# Designing a nanobody against dihydrofolate reductase

The target is a bacterial dihydrofolate reductase.

Target sequence: MICLTVIVDENLAIGYENRLLAHIPEDLKHFKEVTSGKVVVMGYNTYLSLPPKSRPLPNRTNVVLTRKDIAIDGVTVKHSVEEVLDMIKEDYAGQEVIIMGGQSIYTQFMPYADKLYITHVFRKFKADAYFPEISPEWEITELKGKRINVSSEYPHVFATYEKK

Starting nanobody, numbered sequentially along the chain: QVQLVETGGGLVQAGGSLRLSCATSGFTSRRVGEGWYRQAPGKERELVASITRRGKIDYADSVKGRFTISRDNAKNTISLEMNSLKPDDTAVYYCNILTQGRGITSNWGQGTQVTVSS

Backbone model:
């Protein structure tokens, strides 16, 4: 099962100048809950954007998709979407594999996605990176937390999407 | 333009009842979540009750068994029936609707005051 996880603003913005749009402690906790014990797939720039203490992400199988011929300690490196899809089919059948960006990675994996874990922030930020358009075949099946987190500096909700 | 107008607030004695209504209009985007929130003086706005597009209802623990949320799609209204009111229920009550366009937008009404006297 291929799942995308992302934090977006009201226009599906995800980043500016290789940085997240906002620091939201509640989203960091939610991200850990969604991803812990699972395979996570990311682009090289996303991997490098992780804080040094969280690189690779602990308690998760880290996969970096890059065209570069490189090795990264503690990280599985794949060089194409097809290689990642083959790994999932052969080694992780029946498990959730989490795609955590960036923009190019989301765009490449969206056609294969079975589930979306999206944090919607109720702001509009200056941005240069965006999540792919969410087509009408996607339906929200859960709004986690049973409430809007209105006490946050950045009000938000956690949504789970599945295909109709 | 989305408009949310709350009515039904007022002054009531403890143990009394009120019914809040939220008239909604002007939405062009899919509604994915609806709810009532409240904000007491000096406190943060908190969830009271919510209802999803598919009809799943959730309540704050402090109001379970006393408050009932309902939705009437034919009348474009969201209601909150409040029974056994306590002074701690004193707050401004806000209607909220989550709408889905490209992303999700949170839409608030202006609020209605509920005051519960001891």
């Amino acid at each position: 099962m291929i799942c995308l996880t992302v934090i977006v603003d009201e226009n599906l913005a995800i980043g500016y100048e290789n940085r997240l749009l906002a620091h939201i402690p509640e989203d960091l906790k939610h991200f850990k809950e969604v991803t812990s014990g699972k395979v996570v797939v990311m682009g090289y720039n996303t991997y490098l954007s992780l804080p040094p203490k969280s690189r690779p992400l602990p308690n998760r199988t880290n996969v970096v998709l890059t065209r570069k011929d490189i090795a990264i300690d503690g990280v599985t490196v794949k060089h194409s979407v097809e290689e990642v899809l083959d790994m999932i089919k052969e080694d992780y059948a029946g498990q959730e594999v989490i795609i955590m960006g960036g923009q190019s990675i989301y765009t490449q994996f969206m056609p294969y996605a079975d589930k979306l874990y999206i944090t919607h922030v109720f702001r509009k930020f200056k941005a240069d990176a965006y999540f792919p358009e969410i087509s009408p075949e996607w339906e929200i099946t859960e709004l986690k937390g049973k409430r809007i987190n209105v006490s946050s500096e950045y009000p938000h909700v956690f949504a789970t999407y599945e295909k109709k | 333009q989305v408009q949310l107008v709350e009515t039904g607030g007022g002054l009531v004695q403890a143990g009394g009842s009120l019914r809040l209504s939220c008239a909604t209009s002007g939405f062009t985007s899919r509604r994915v979540g609806e709810g009532w929130y409240r904000q007491a003086p000096g406190k943060e706005r908190e969830l009271v009750a919510s209802i999803t597009r598919r009809g799943k209802i959730d309540y704050a623990d402090s109001v379970k068994g006393r408050f009932t949320i309902s939705r009437d799609n034919a009348k474009n209204t969201i209601s909150l029936e409040m029974n056994s009111l306590k002074p701690d229920d004193t707050a401004v009550y806000y209607c909220n609707i989550l709408t889905q366009g490209r992303g999700i937008t949170s839409n608030w009404g202006q609020g209605t005051q509920v005051t519960v006297s001891s």

All structures and outcomes described here come from computational prediction, and no binding was measured.

## CDR1, CDR2 and the CDR3 tip

The first variant is R54Y+D58G+R102P. In the binder, R54 forms a salt bridge with target E139, D58 has no steady contact, and R102 lies against target L12 and pairs with E133. Under these substitutions, the predicted interface becomes weaker, so the parent sequence stays. Y54 hydrogen bonds to target E139, P102 only grazes its partners, and the pose shifts. Losing the original salt bridges may contribute.

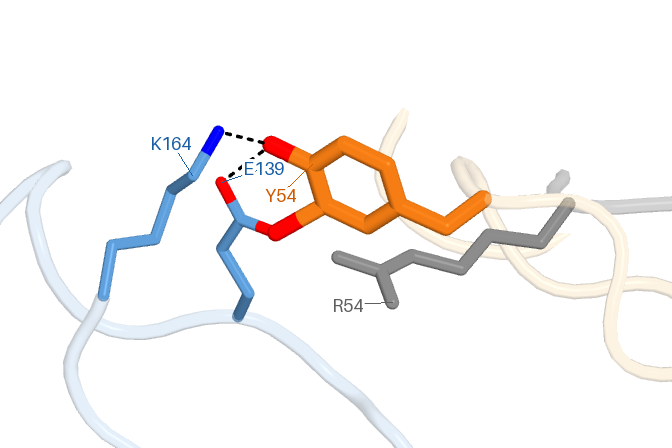
R54Y near target E139 and K164, with the old side chain gray, the new one orange and target residues blue. Dashes in these pictures mark polar contacts in a single prediction; the text counts only contacts that most of the models share.

R30E+G33R alters CDR1, where R30 sits near the like-charged target K164 and G33 grazes target L143. Predicted binding goes up, and this variant becomes the parent sequence. E30 makes no steady contact, while R33 brushes target L143, G145, I148 and V157. Relief of charge repulsion or a better-filled gap could explain the gain.

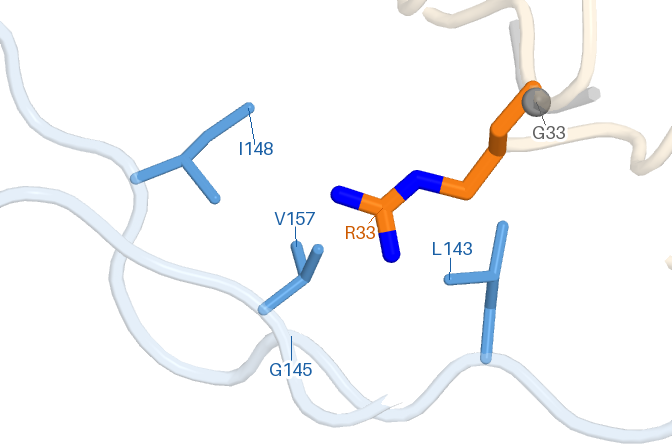
G33R near target L143, G145, I148 and V157.

G103E+S106G changes CDR3, where G103 makes a backbone-to-backbone hydrogen bond with target E10 and S106 rests on target F122. After this change, the binder is expected to bind far more loosely, and the parent is kept. The model cannot place the variant reliably. A glutamate beside the acidic target D9 and E10 is a plausible problem, but there are no dependable contacts to confirm it.

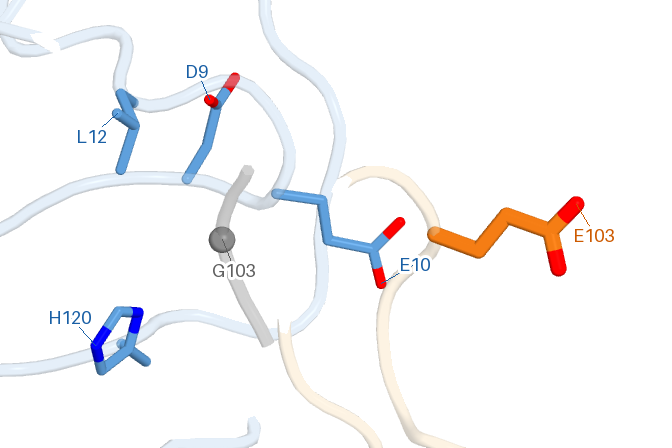
G103E laid onto the parent's pose, near target D9, E10, L12 and H120.

In D58E+Q100R+I104L, D58 is free of steady contacts, Q100 hydrogen bonds to target Y161, and I104 leans on target H120 and F122. When these substitutions enter the parent sequence, modelled binding improves, and all are carried forward. R100 hydrogen bonds to the backbone of target S135 and W138 and lies against Y161. L104 contacts target H120 and I140, adding a backbone hydrogen bond to H120. Arginine's long reach and multiple donors probably suit the exposed backbone, though leucine may share the credit.

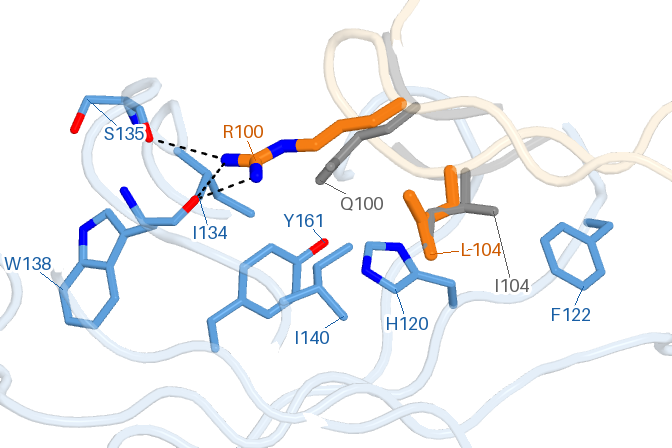
I104L and Q100R among target H120, S135, W138, I140 and Y161.

## CDR3 and its neighbors

R33F+G103H+L104Q replaces R33, now resting on target L143, along with G103, bonded to target E10, and L104, against target H120 and I140. The predicted interface becomes much weaker, and the parent stands. F33 still meets target L143, but the pose shifts: H103 only brushes target N11, and Q104 moves to target E10 and K124. Added bulk at 103 and polarity at 104 may together unseat the loop.

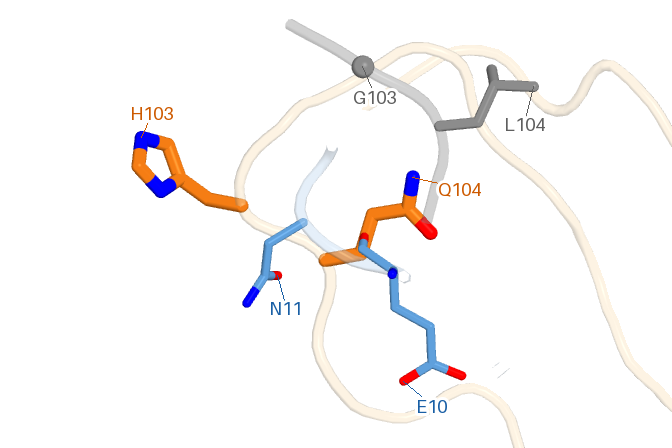
L104Q and G103H near target E10 and N11, with the old binder laid onto the new pose.

R54K+R100S+R102S replaces the arginines that engage target E139, the S135 and W138 backbone, and E133, respectively. Computed binding goes down, so the parent is retained. K54 preserves its salt bridge, whereas S100 has no steady partner and S102 only skims target E10, N11 and L12. Serine appears too short to do arginine's work here.

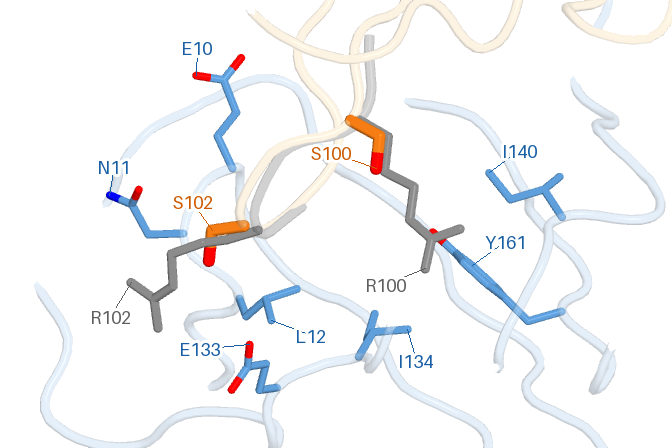
R102S and R100S near target L12, E133, I134 and Y161.

R100S+R102K+S106N changes the same CDR3 arginines, plus S106 on target F122. The binder is predicted to bind far more loosely, and the substitutions are dropped. N106 keeps its contact, S100 again finds no steady partner, and K102 fails to pair with target E133 despite its charge. R100S recurs in both weakened variants, suggesting that R100's hydrogen bonds matter, though it is never tested alone.

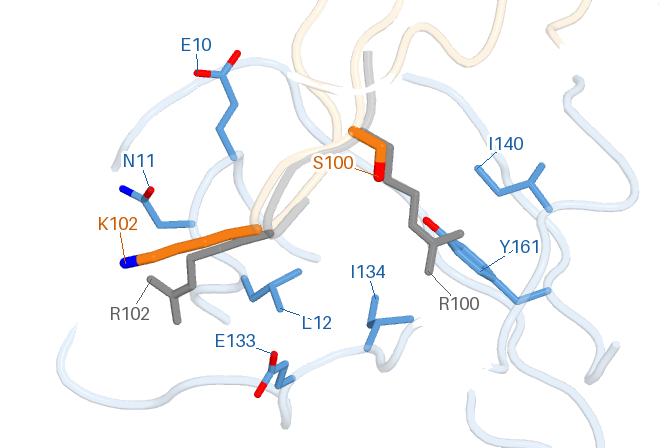
R102K and R100S near target L12, E133, I134 and Y161.

R33T+L104Y revisits the residues touching target L143 and target H120 and I140. With this pair, modelled binding is greatly weakened, and the parent remains. T33 meets target I140 and L143, while Y104 contacts target L12, H120, I134 and Y161 and forms new hydrogen bonds. However, the pose shifts, R100 loses its bond to target S135, and R102 loses its salt bridge. The large ring seems to gain contacts at its neighbors' expense.

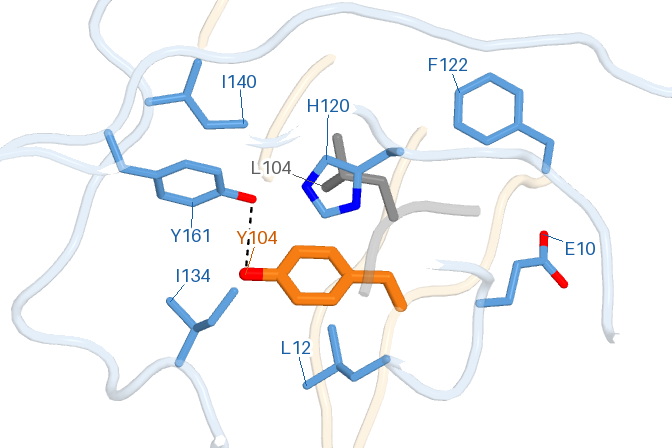
L104Y among target E10, L12, H120, I134 and Y161.

V32F+G103A enlarges V32, which touches target I140, and G103, bonded to target E10. The interface is predicted to become much weaker, leaving the parent in place. F32 still touches target I140. A103 presses against target E10 and L12 without the backbone hydrogen bond, and R102 loses contact with L12. Even a methyl group may crowd this turn, although F32 could also be responsible.

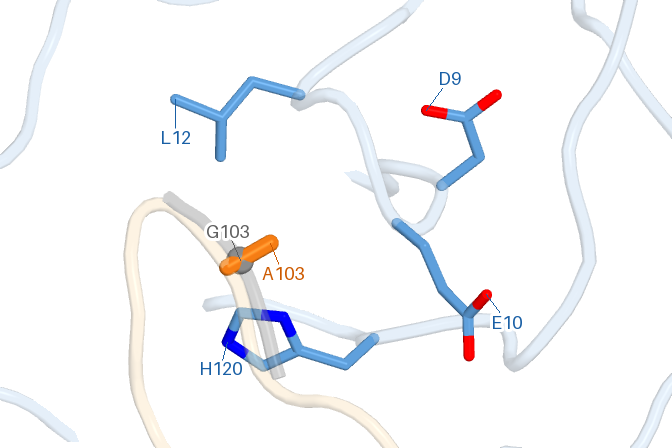
G103A near target D9, E10, L12 and H120.

L98G+L104N+T105S alters L98 on target F122, L104 on target H120 and I140, and T105 on target E10. Predicted binding falls sharply, and the parent is kept. No trustworthy binding arrangement emerges. Removing both leucines strips nonpolar surface from CDR3, a likely but unconfirmed cause.

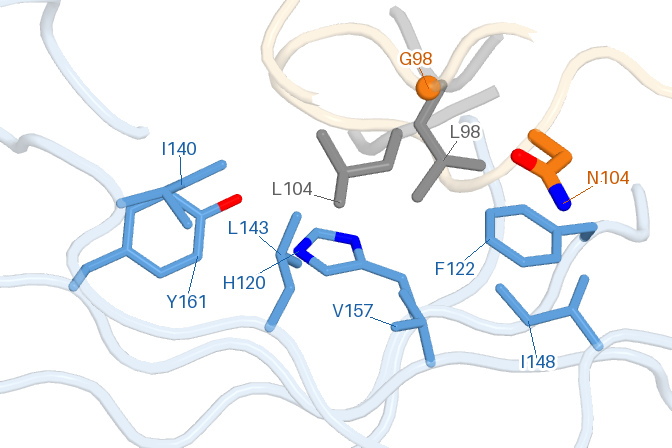
L104N and L98G laid onto the parent's pose, near target H120, F122, I140 and I148.

## CDR2 and the ends of the CDR3 contact patch

R54L+R102P replaces the arginines paired with target E139 and E133. The binder likely binds about as before, according to the model, and the parent is unchanged. L54 lies against target E139, and P102 against target N11 and L12. Packing apparently can offset the lost salt bridges. This also suggests that R102P alone does not explain the first variant's decline.

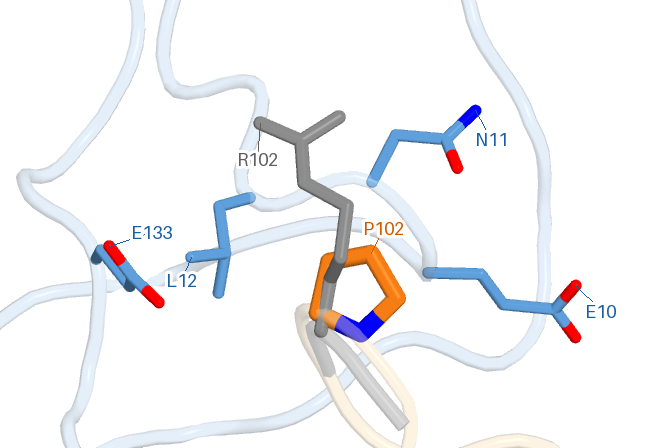
R102P near target E10, N11, L12 and E133.

In R33A+T52L+R54I, R33 touches target L143, T52 has no steady contact, and R54 pairs with target E139. When these are introduced, predicted binding improves, giving a new parent sequence. A33 only grazes target L143, but L52 covers T141 and L143, and I54 meets E139 and T141. Binder R53 takes over the salt bridge to target E139. R100 gains a backbone bond to target I134, while L104 loses its bond to H120. Aliphatic side chains probably suit this exposed strand.

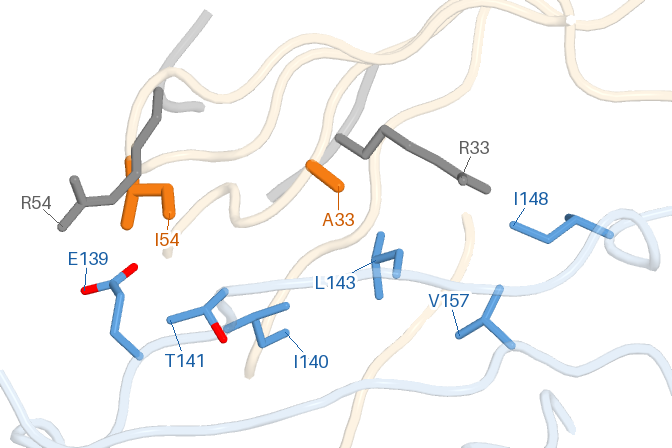
R54I and R33A near target E139, T141 and L143.

R53S+S106A changes R53, now paired with target E139, and S106, on target F122. The predicted interface becomes neither stronger nor weaker, and the parent stays. S53 has no steady contact, while A106 still rests on target F122. Neither the salt bridge nor the serine hydroxyl seems essential.

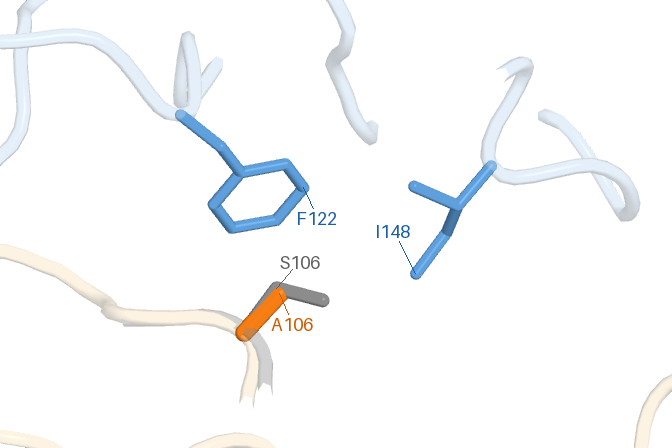
S106A near target F122 and I148.

A33G+I54R+S106A alters A33 beside target L143, I54 against target E139 and T141, and S106 on target F122. Computed binding drops steeply, so the parent is retained. G33 has no steady contact, R54 pairs with target E139 but leaves T141, and A106 keeps its contact. Since S106A was tolerated earlier, lost packing at 33 or 54 is the likelier cause.

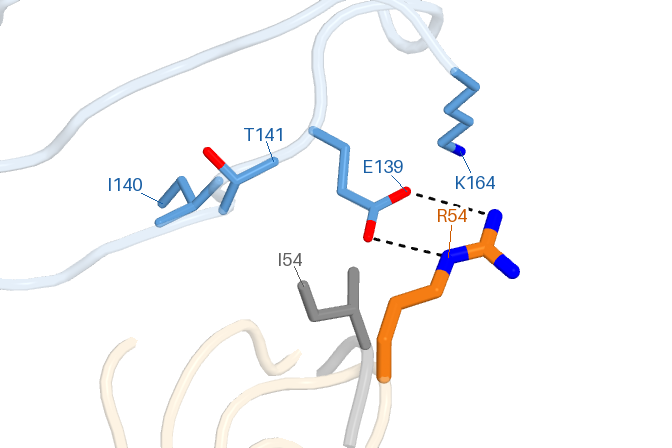
I54R near target E139, I140, T141 and K164.

E58N+G103T+S106D changes E58, which grazes target L143, G103, bonded to target E10, and S106, on target F122. The binder is expected to bind more loosely, and the substitutions are discarded. N58 has no steady contact, and D106 stays on target F122. T103 hydrogen bonds to target H120, but the backbone bond to E10 disappears and R102 leaves target N11 and L12. Again, a side chain at 103 seems to disturb the turn.

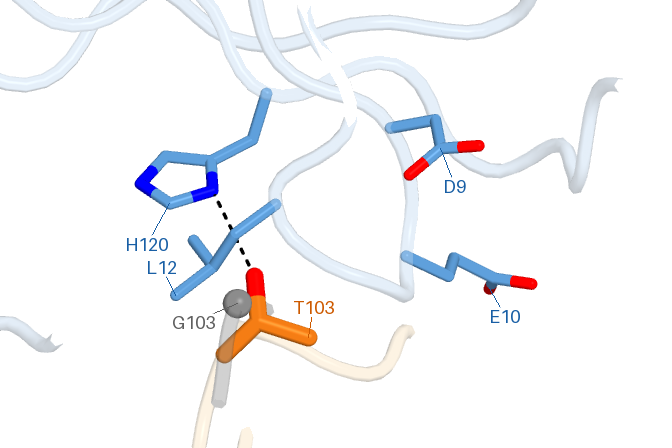
G103T near target D9, E10, L12 and H120.

## The whole interface

The best design carries R30E+G33A+T52L+R54I+D58E+Q100R+I104L. It is predicted to bind far better than the start, with a confidently modelled interface.

Final sequence: QVQLVETGGGLVQAGGSLRLSCATSGFTSERVAEGWYRQAPGKERELVASILRIGKIEYADSVKGRFTISRDNAKNTISLEMNSLKPDDTAVYYCNILTRGRGLTSNWGQGTQVTVSS

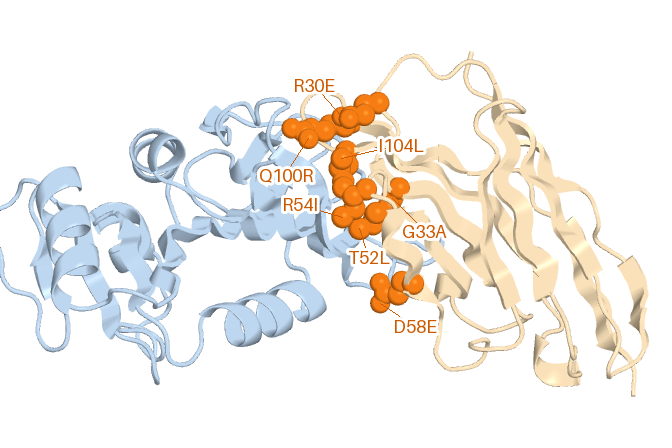
The final complex, with the target pale blue, the binder pale orange and side chains that differ from the start as orange spheres.

The predictions favor a CDR3 anchored by arginine at 100, donating hydrogen bonds to the backbone of target I134, S135 and W138, and leucine at 104, against target H120 and I140. They favor glycine at 103 for its backbone bond to target E10: every variant replacing it fares worse. In CDR2, they favor aliphatic residues at 52 and 54 over target E139, T141 and L143. Binder V32, L98 and the framework residues Y37, R45 and W108 supply further packing against target I140, F122, I148 and V150.

The salt bridges from binder positions 53 and 102 appear negotiable, and 106 accepts alanine. The predictions argue against shortening R100, adding a side chain at 103, placing polar or aromatic residues at 104, and trading CDR2 packing for charge. Because substitutions always come in groups, each of these preferences remains an inference.